# Designing a minibinder for a Leptospira DNA polymerase V subunit

An exposed β-strand asks two things of a partner. Its backbone needs hydrogen bonds at the proper distances and angles, while the side chains around it, some oily and some charged, need neighbours that make up for the water they lose. That is the problem at this site on our target, the autoproteolytic subunit of the error-prone translesion DNA polymerase V from Leptospira.

Target sequence: MDFRKNQNHSFSSKLNLDRVYPFINSVRAGFPSPANEYLEGVINPLDLLLKNPDSSFFARVLGDSMKDVFVRNDDLLIIDRSLEPRNGNVVVCTLGGTFLTKILRVEGKKWTLVSGNPNYPPIPITRENEFELWGVGAWSCHNLLGGGWGGVRSR

The starting minibinder, 65 residues long: VRRIELDGGLIELVELPNGDIVIAVHFGPDDVLIFYFTRRAWERLSPEERERLIAAAERQLEEHR

Backbone model:
Amino acid sequence: MDFRKNQNHSFSSKLNLDRVYPFINSVRAGFPSPANEYLEGVINPLDLLLKNPDSSFFARVLGDSMKDVFVRNDDLLIIDRSLEPRNGNVVVCTLGGTFLTKILRVEGKKWTLVSGNPNYPPIPITRENEFELWGVGAWSCHNLLGGGWGGVRSR
Amino acid sequence: VRRIELDGGLIELVELPNGDIVIAVHFGPDDVLIFYFTRRAWERLSPEERERLIAAAERQLEEHR
């Protein structure tokens, strides 16, 4: 039995989606506030990350083509299919039948896919490209403890 | 679990017990592209969109070589 496939899920199922947590909304520059002013309410952290859960999906980032926009290999990318794309958004799409994560540049009716890496030229979106938008990237989450999607990794 | 074996790679489509859908595209043991859809997000995809997603995963695996 290969336990590694069954043990490498990237999401913990222990987080209660309806649970709220104490939240400090902001810490203002300047004089310290009393501690009770930092307790501004409660939050379910998934409400911050997952604004439209019925229209969102997640992807594990593979490769480094987007590192200049802080989307790194093995990050959790949260993609929202309900958002209208705007200039400057990170988008997940297919082009020529394969997946890309790129920055969308919008200039009037002209759309161009741009990477944060100068070795990748801009790609104008045309009918011949077979472009399909899969969604707008809302969040990129990087695991600072290593291990990527919560699995133990040999590194 | 639906598995699509290609020369040099594997695509797994897994329905989890809670109804969520995972698509794993295995280029190698530690080189895996993963998509995770909640049950509701998956249900909002048309059958045609689901087929295009799988086809794109297949093509990406083939072009990885």

The binder lays its fourth strand along the target's strand and reaches the surrounding surface with two helices. All structures and binding effects here are predictions, not measurements. Each mutant carries one or two replacements in the binder, and is built from and compared with the best design so far.

Mutant 1 combines I34M and L53S. The binder's Ile34 pairs its backbone with target Arg60 and rests against that residue and Trp149, while Leu53, on the second helix, meets the target's Phe99 and Trp134. This mutant is predicted to bind far more weakly than the starting design. No reliable structure of the complex emerges, but a small, polar serine is probably a poor substitute for leucine against two aromatic rings.

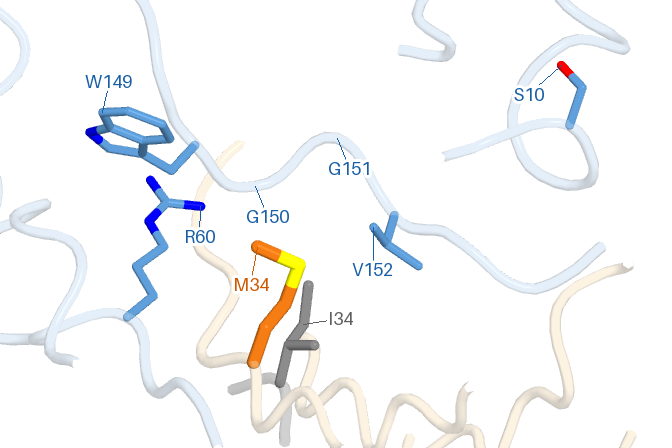
I34M near target Arg60 and Trp149, with the old side chain in gray, the new one in orange and the target's residues in blue. Dashes in these pictures mark polar contacts in a single prediction; the text counts only contacts that most of the models share.

Mutant 2 carries F37L and T38W. Phe37, on the binder's fourth strand, leans on target Phe57, and Thr38 in the following loop only grazes target Pro53 and Ser56. For predicted binding, the pair is detrimental. The binder's placement becomes uncertain, so the cause could be the lost ring, the bulky tryptophan or both.

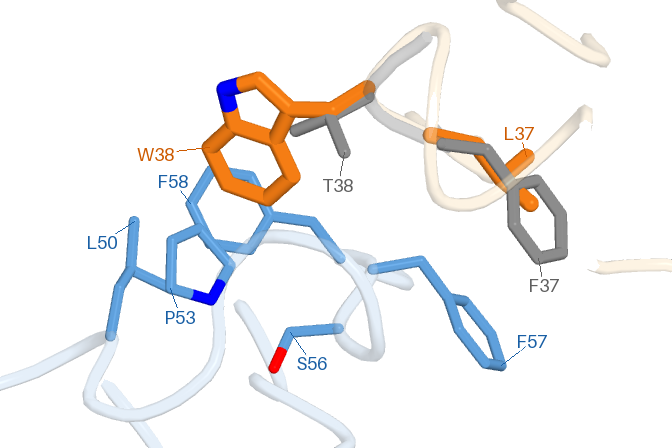
T38W and F37L beside target Pro53, Ser56 and Phe57.

Mutant 3 makes I54V in the second helix, where Ile54 has no lasting contact with the target. The binder is expected to bind about as before. Valine makes no steady contact either, which may be why losing one carbon matters so little. The replacement is not kept.

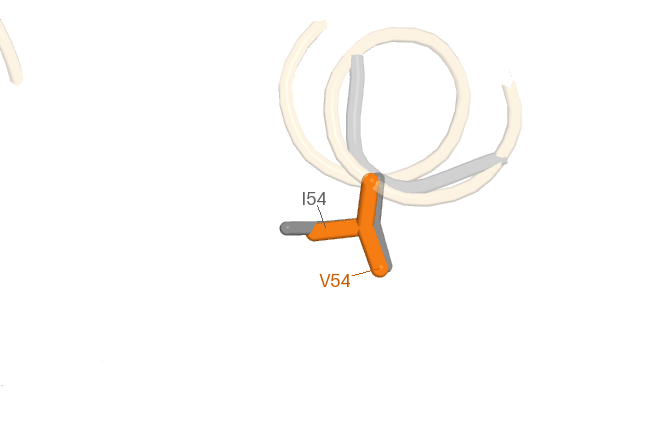
I54V, with no target residue near enough to draw.

Mutant 4 introduces F27Y on the third strand, where Phe27 just brushes target Leu62. In the prediction, this neither helps nor hurts binding appreciably. Tyrosine settles against target Ser65, but the contact apparently adds little, and phenylalanine stays.

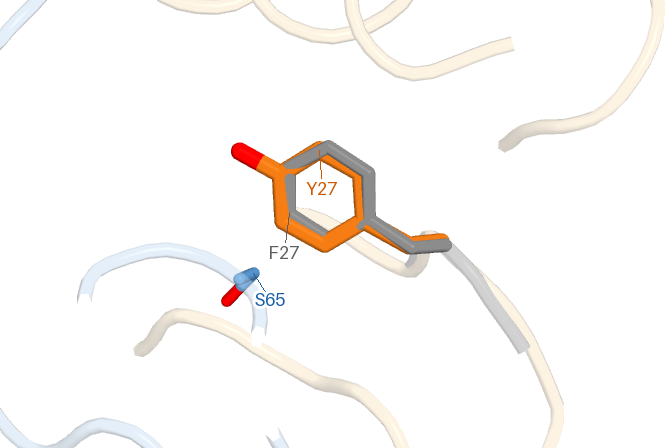
F27Y beside target Ser65, with the old binder laid onto the new pose.

Mutant 5 pairs L45Q with R52K. The binder's Leu45, in the loop between the helices, lies against target Arg81, and its Arg52 forms a salt bridge with target Glu132. In the modelled complex, this mutant binds less favorably than the starting design. Its contacts cannot be read with confidence. Lysine keeps the charge but has less reach than arginine, and glutamine makes an oily contact polar, so either might contribute.

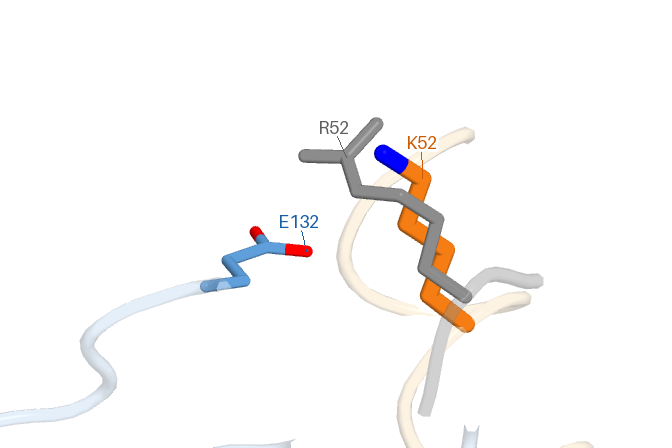
R52K beside target Glu132.

Mutant 6 brings us to L10Y, on the second strand, where Leu10 has no consistent partner on the target. It leaves predicted binding essentially unchanged. Tyrosine finds no steady partner either, suggesting that the position lies outside the working interface. The starting design remains the best design so far.

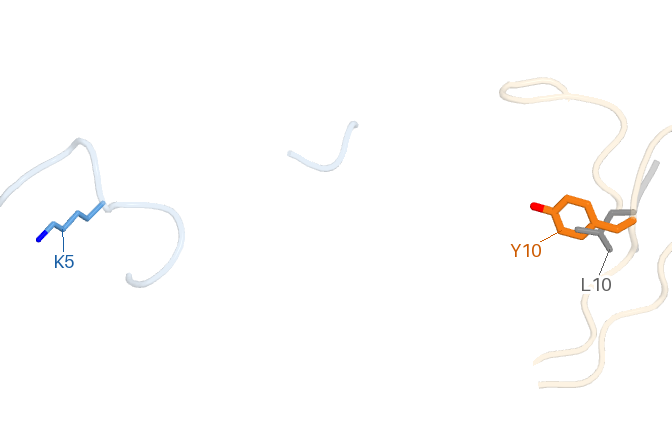
L10Y near target Lys5.

Mutant 7 changes the second helix with L53V and A56L. Both original residues touch target Phe99, and Leu53 also reaches target Trp134. The mutant is computed to bind far more weakly than the best design so far, with no dependable bound arrangement. Shortening one side chain while enlarging the other plausibly spoils the fit around the target's Phe99.

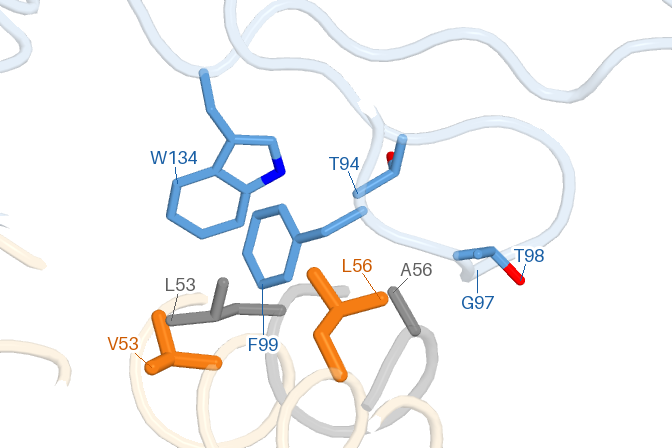
A56L and L53V near target Gly97, Phe99 and Trp134.

Mutant 8 combines F35D and A41Y. The binder's Phe35 nestles among target Phe57, Ala59 and Phe99, while Ala41, on the first helix, skims target Pro53, Asp54 and Ser56. For binding, the combination is predicted to be severely detrimental. No trustworthy placement results. Burying a carboxylate among hydrophobic groups is usually costly and is a likely cause, though tyrosine could also crowd the helix.

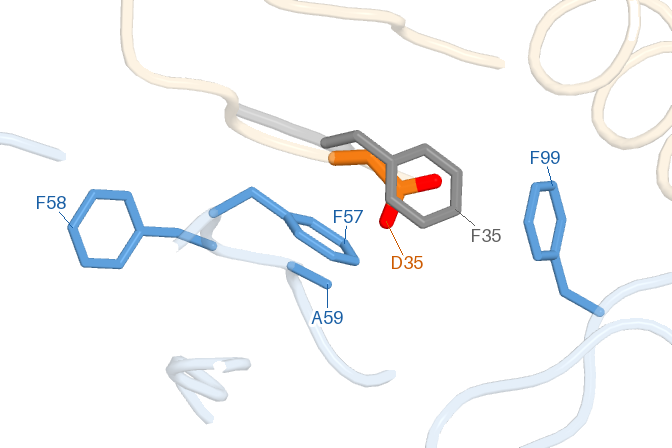
F35D among target Phe57, Ala59 and Phe99, with the mutant laid onto the earlier design's pose.

Mutant 9 carries I34A and R40M. Ile34 touches the target's Arg60 and Trp149, and Arg40, on the first helix, makes a salt bridge with target Asp54. The binder is expected to bind about as readily as before. Alanine retains the backbone hydrogen bond to target Arg60, and methionine still touches target Asp54 without pairing charges. Neither original side chain seems essential, but neither replacement is carried forward.

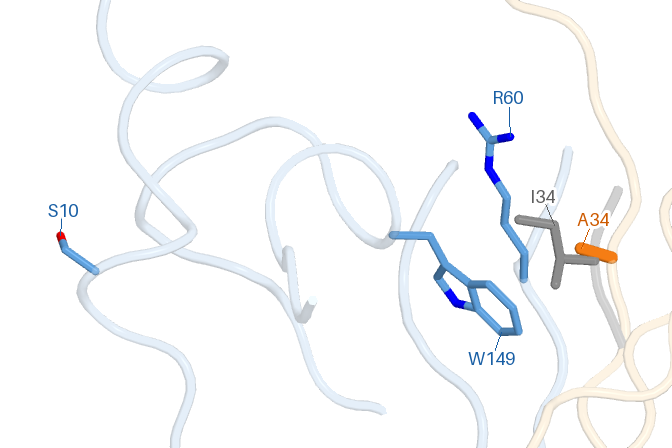
I34A near target Ser10, Arg60 and Trp149.

Mutant 10 makes V32K on the fourth strand, where the backbone of Val32 hydrogen-bonds to target Arg60. The replacement helps predicted binding, and this becomes the best design so far. Lys32 lies against target Leu62 and bonds to it backbone to backbone. Elsewhere, the binder's Phe27 and Gln60 gain contact with target Met66, and its Leu33 with target Phe70. No salt bridge appears for the lysine, so the benefit may come from a better-seated strand.

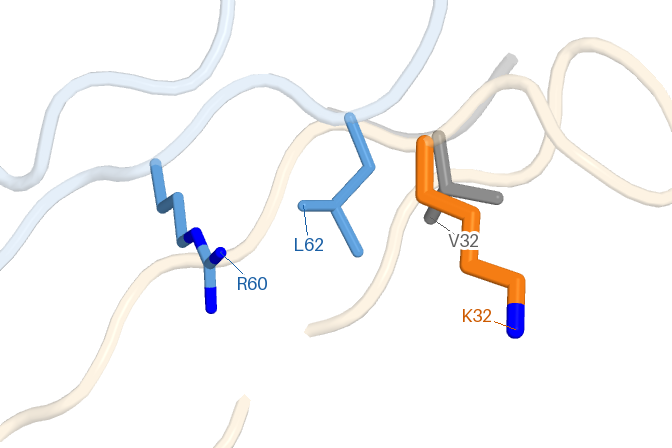
V32K beside target Arg60 and Leu62.

Mutant 11 adds L33G and R59L to the Lys32 design. Leu33 touches target Phe70, while Arg59, on the second helix, bonds to the backbone of target Gly96 and lies along Gly97 and Thr98. In the modelled complex, this mutant binds less favorably. Gly33 scarcely reaches the target, and Leu59 keeps the packing but loses the hydrogen bond. The binder shifts, and its Asp31 lets go of target Asp64 and Ser65. A flexible glycine may loosen the strand, although the two effects cannot be separated.

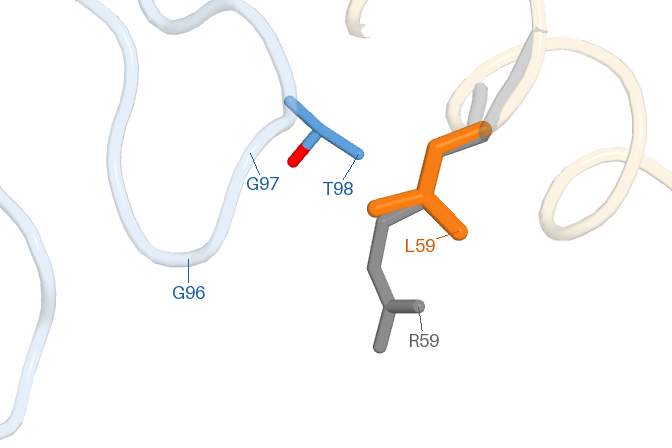
R59L near target Gly96, Gly97 and Thr98, with the old binder laid onto the new pose.

Mutant 12 turns to K32L and A41I. Lys32 pairs with target Leu62, and Ala41 now makes a backbone hydrogen bond with target Asp54. Together the replacements hurt predicted binding. Leu32 preserves the local contacts, while Ile41 trades the hydrogen bond for packing against target Asp54, Ser55 and Ser56. The binder's Phe27, Leu33 and Arg44 all lose contacts, perhaps because extra bulk under the first helix unsettles the wider fit, though losing the lysine could matter too.

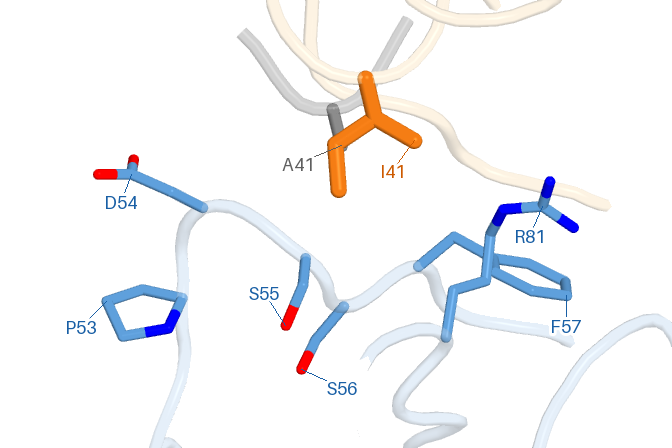
A41I beside target Asp54, Ser55 and Ser56.

Mutant 13 exchanges two rings through F27M and F37M. Phe27 rests on target Met66, and Phe37 on target Phe57. This binder is predicted to bind more weakly than the best design so far. Met37 keeps its partner, but Met27 has no steady one, and contacts with target Asp64, Phe70 and Trp134 disappear elsewhere. Rigid rings may brace this interface better than flexible chains do.

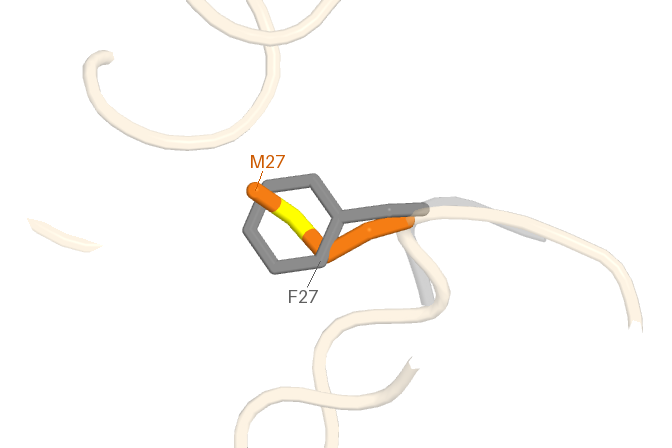
F27M, with the old binder laid onto the new pose and no target residue near enough to draw.

Mutant 14 combines R44T and R52N, one on each helix. Arg44 touches target Asp54 and hydrogen-bonds to target Ser55, while Arg52 pairs with target Glu132. For computed binding, the change is detrimental. Thr44 finds a hydrogen bond to target Arg81, but Asn52 hardly reaches the target, and the shifted binder loses contacts with target Met66 and Phe70. Short, neutral side chains probably cannot replace the arginines' reach toward acidic partners.

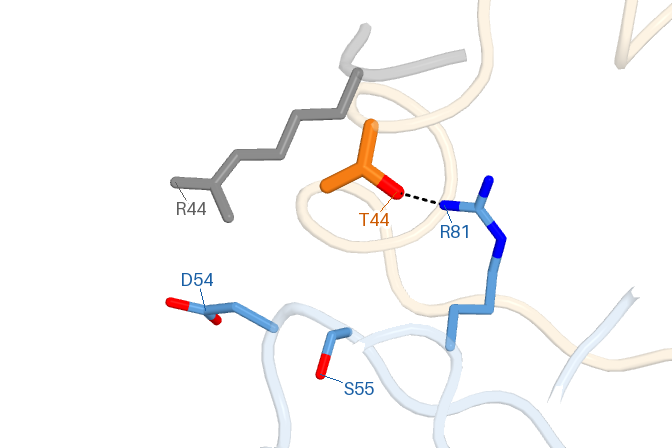
R44T near target Asp54, Ser55 and Arg81.

Mutant 15 places A56S and Q60T on the second helix. Ala56 touches target Phe99, and Gln60 contacts target Met66, Thr98 and Phe99, bonding to the backbone of the last. The binder is now expected to bind more readily, so both replacements are kept. Ser56 stays against the ring and adds a hydrogen bond to the backbone of target Gly97. Thr60 preserves the backbone bond and the contact with target Met66. The binder's Leu33 also gains target Val61 and Phe99, and its Glu63 gains target Thr98. Small hydroxyl-bearing side chains seem to allow a close fit while satisfying exposed backbone, though neither can be credited alone.

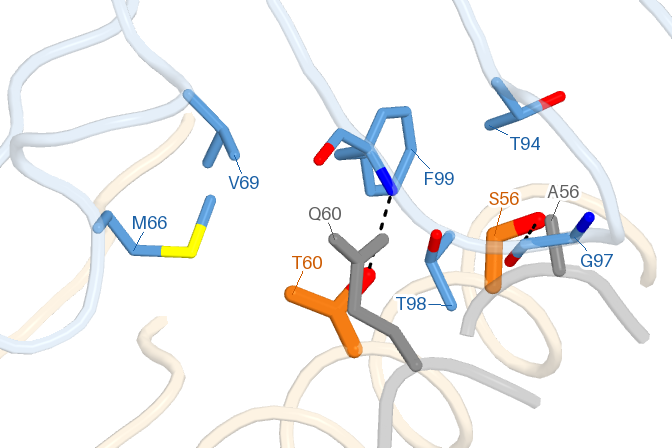
Q60T and A56S near target Met66, Gly97, Thr98 and Phe99.

Mutant 16 carries A24I and Y36E. Ala24, on the third strand, has no steady target contact, while Tyr36 lies against target Phe58 and pairs with its backbone. The combination helps predicted binding and becomes the best design so far. Glu36 keeps both interactions and also touches target Phe11, whereas Ile24 stays off the interface. The binder shifts: its Asp30 gains a backbone bond with target Gly63, Ile34 settles against target Arg60, and Leu33 exchanges target Val61 for Met66. Longer backbone pairing may explain the gain, but the contacts do not show which replacement causes it.

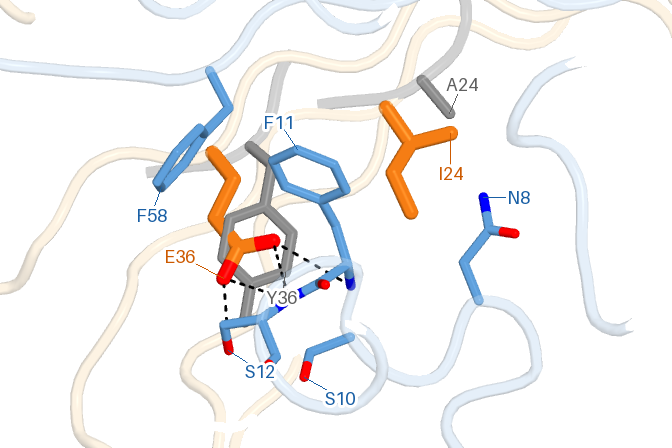
Y36E and A24I, with target Phe11, Ser12 and Phe58.

Mutant 17 pairs F37L with L53I. Phe37 still meets target Phe57, and Leu53 target Phe99 and Trp134. In the modelled complex, this mutant binds far less favorably than the best design so far, and its position is unresolved. F37L also appears in mutant 2, with a smaller loss, which hints that isoleucine's branching near the backbone suits position 53 poorly. The partner replacement and parent design differ, however, so this remains an inference.

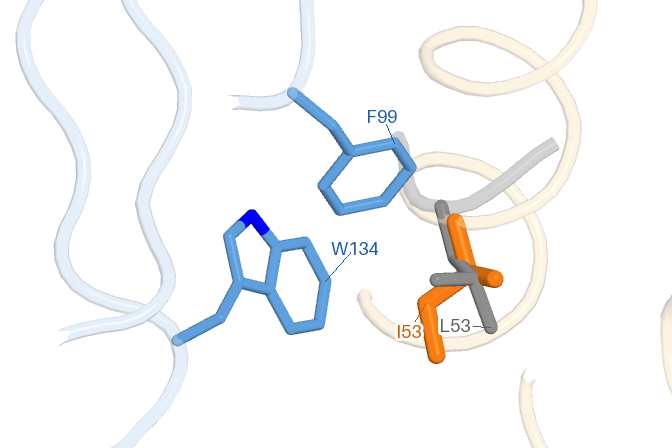
L53I beside target Phe99 and Trp134.

The overall best is mutant 16, carrying A24I, V32K, Y36E, A56S and Q60T. It is predicted to bind far better than the starting design, with a confidently modelled interface.

Final sequence: VRRIELDGGLIELVELPNGDIVIIVHFGPDDKLIFEFTRRAWERLSPEERERLIASAERTLEEHR

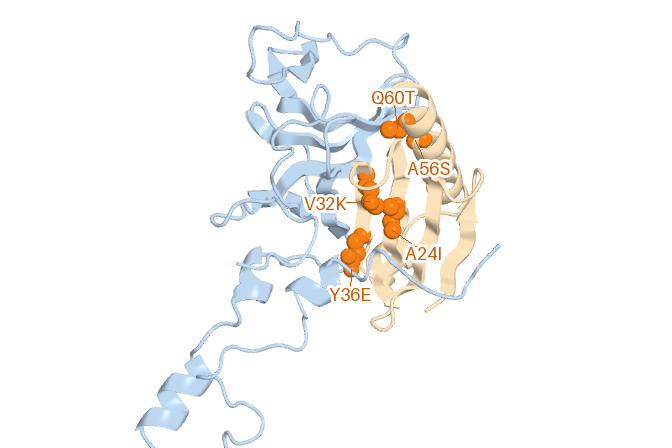
The whole final complex, with the target in pale blue, the binder in pale orange and the side chains that differ from the start as orange spheres.

So what does this target want? The predictions favor extended backbone pairing, with binder positions 30, 32, 34 and 36 bonding to target Gly63, Leu62, Arg60 and Phe58. Lysine is preferred to valine at 32, and glutamate works at 36 alongside isoleucine at 24. They also favor hydrophobic cover from the binder's Leu33, Phe35, Phe37 and Leu53 over the target's Phe57, Phe70, Phe99 and Trp134, with an aromatic ring at binder position 27.

Around that core, the favored design has small hydroxyl-bearing residues at 56 and 60, bonding to the backbone of target Gly97 and Phe99, and arginines at 44 and 52, facing target Asp54 and Glu132. Binder positions 10, 34, 40 and 54 appear to allow some latitude.

The warnings all come from paired replacements, so they are tentative. The predictions argue against a charge at 35, glycine at 33, losing the ring at 37, and bulk at 41 or 56. Above all, they favor keeping Leu53, since every mutant that alters it, even to isoleucine, suffers a large loss of predicted binding.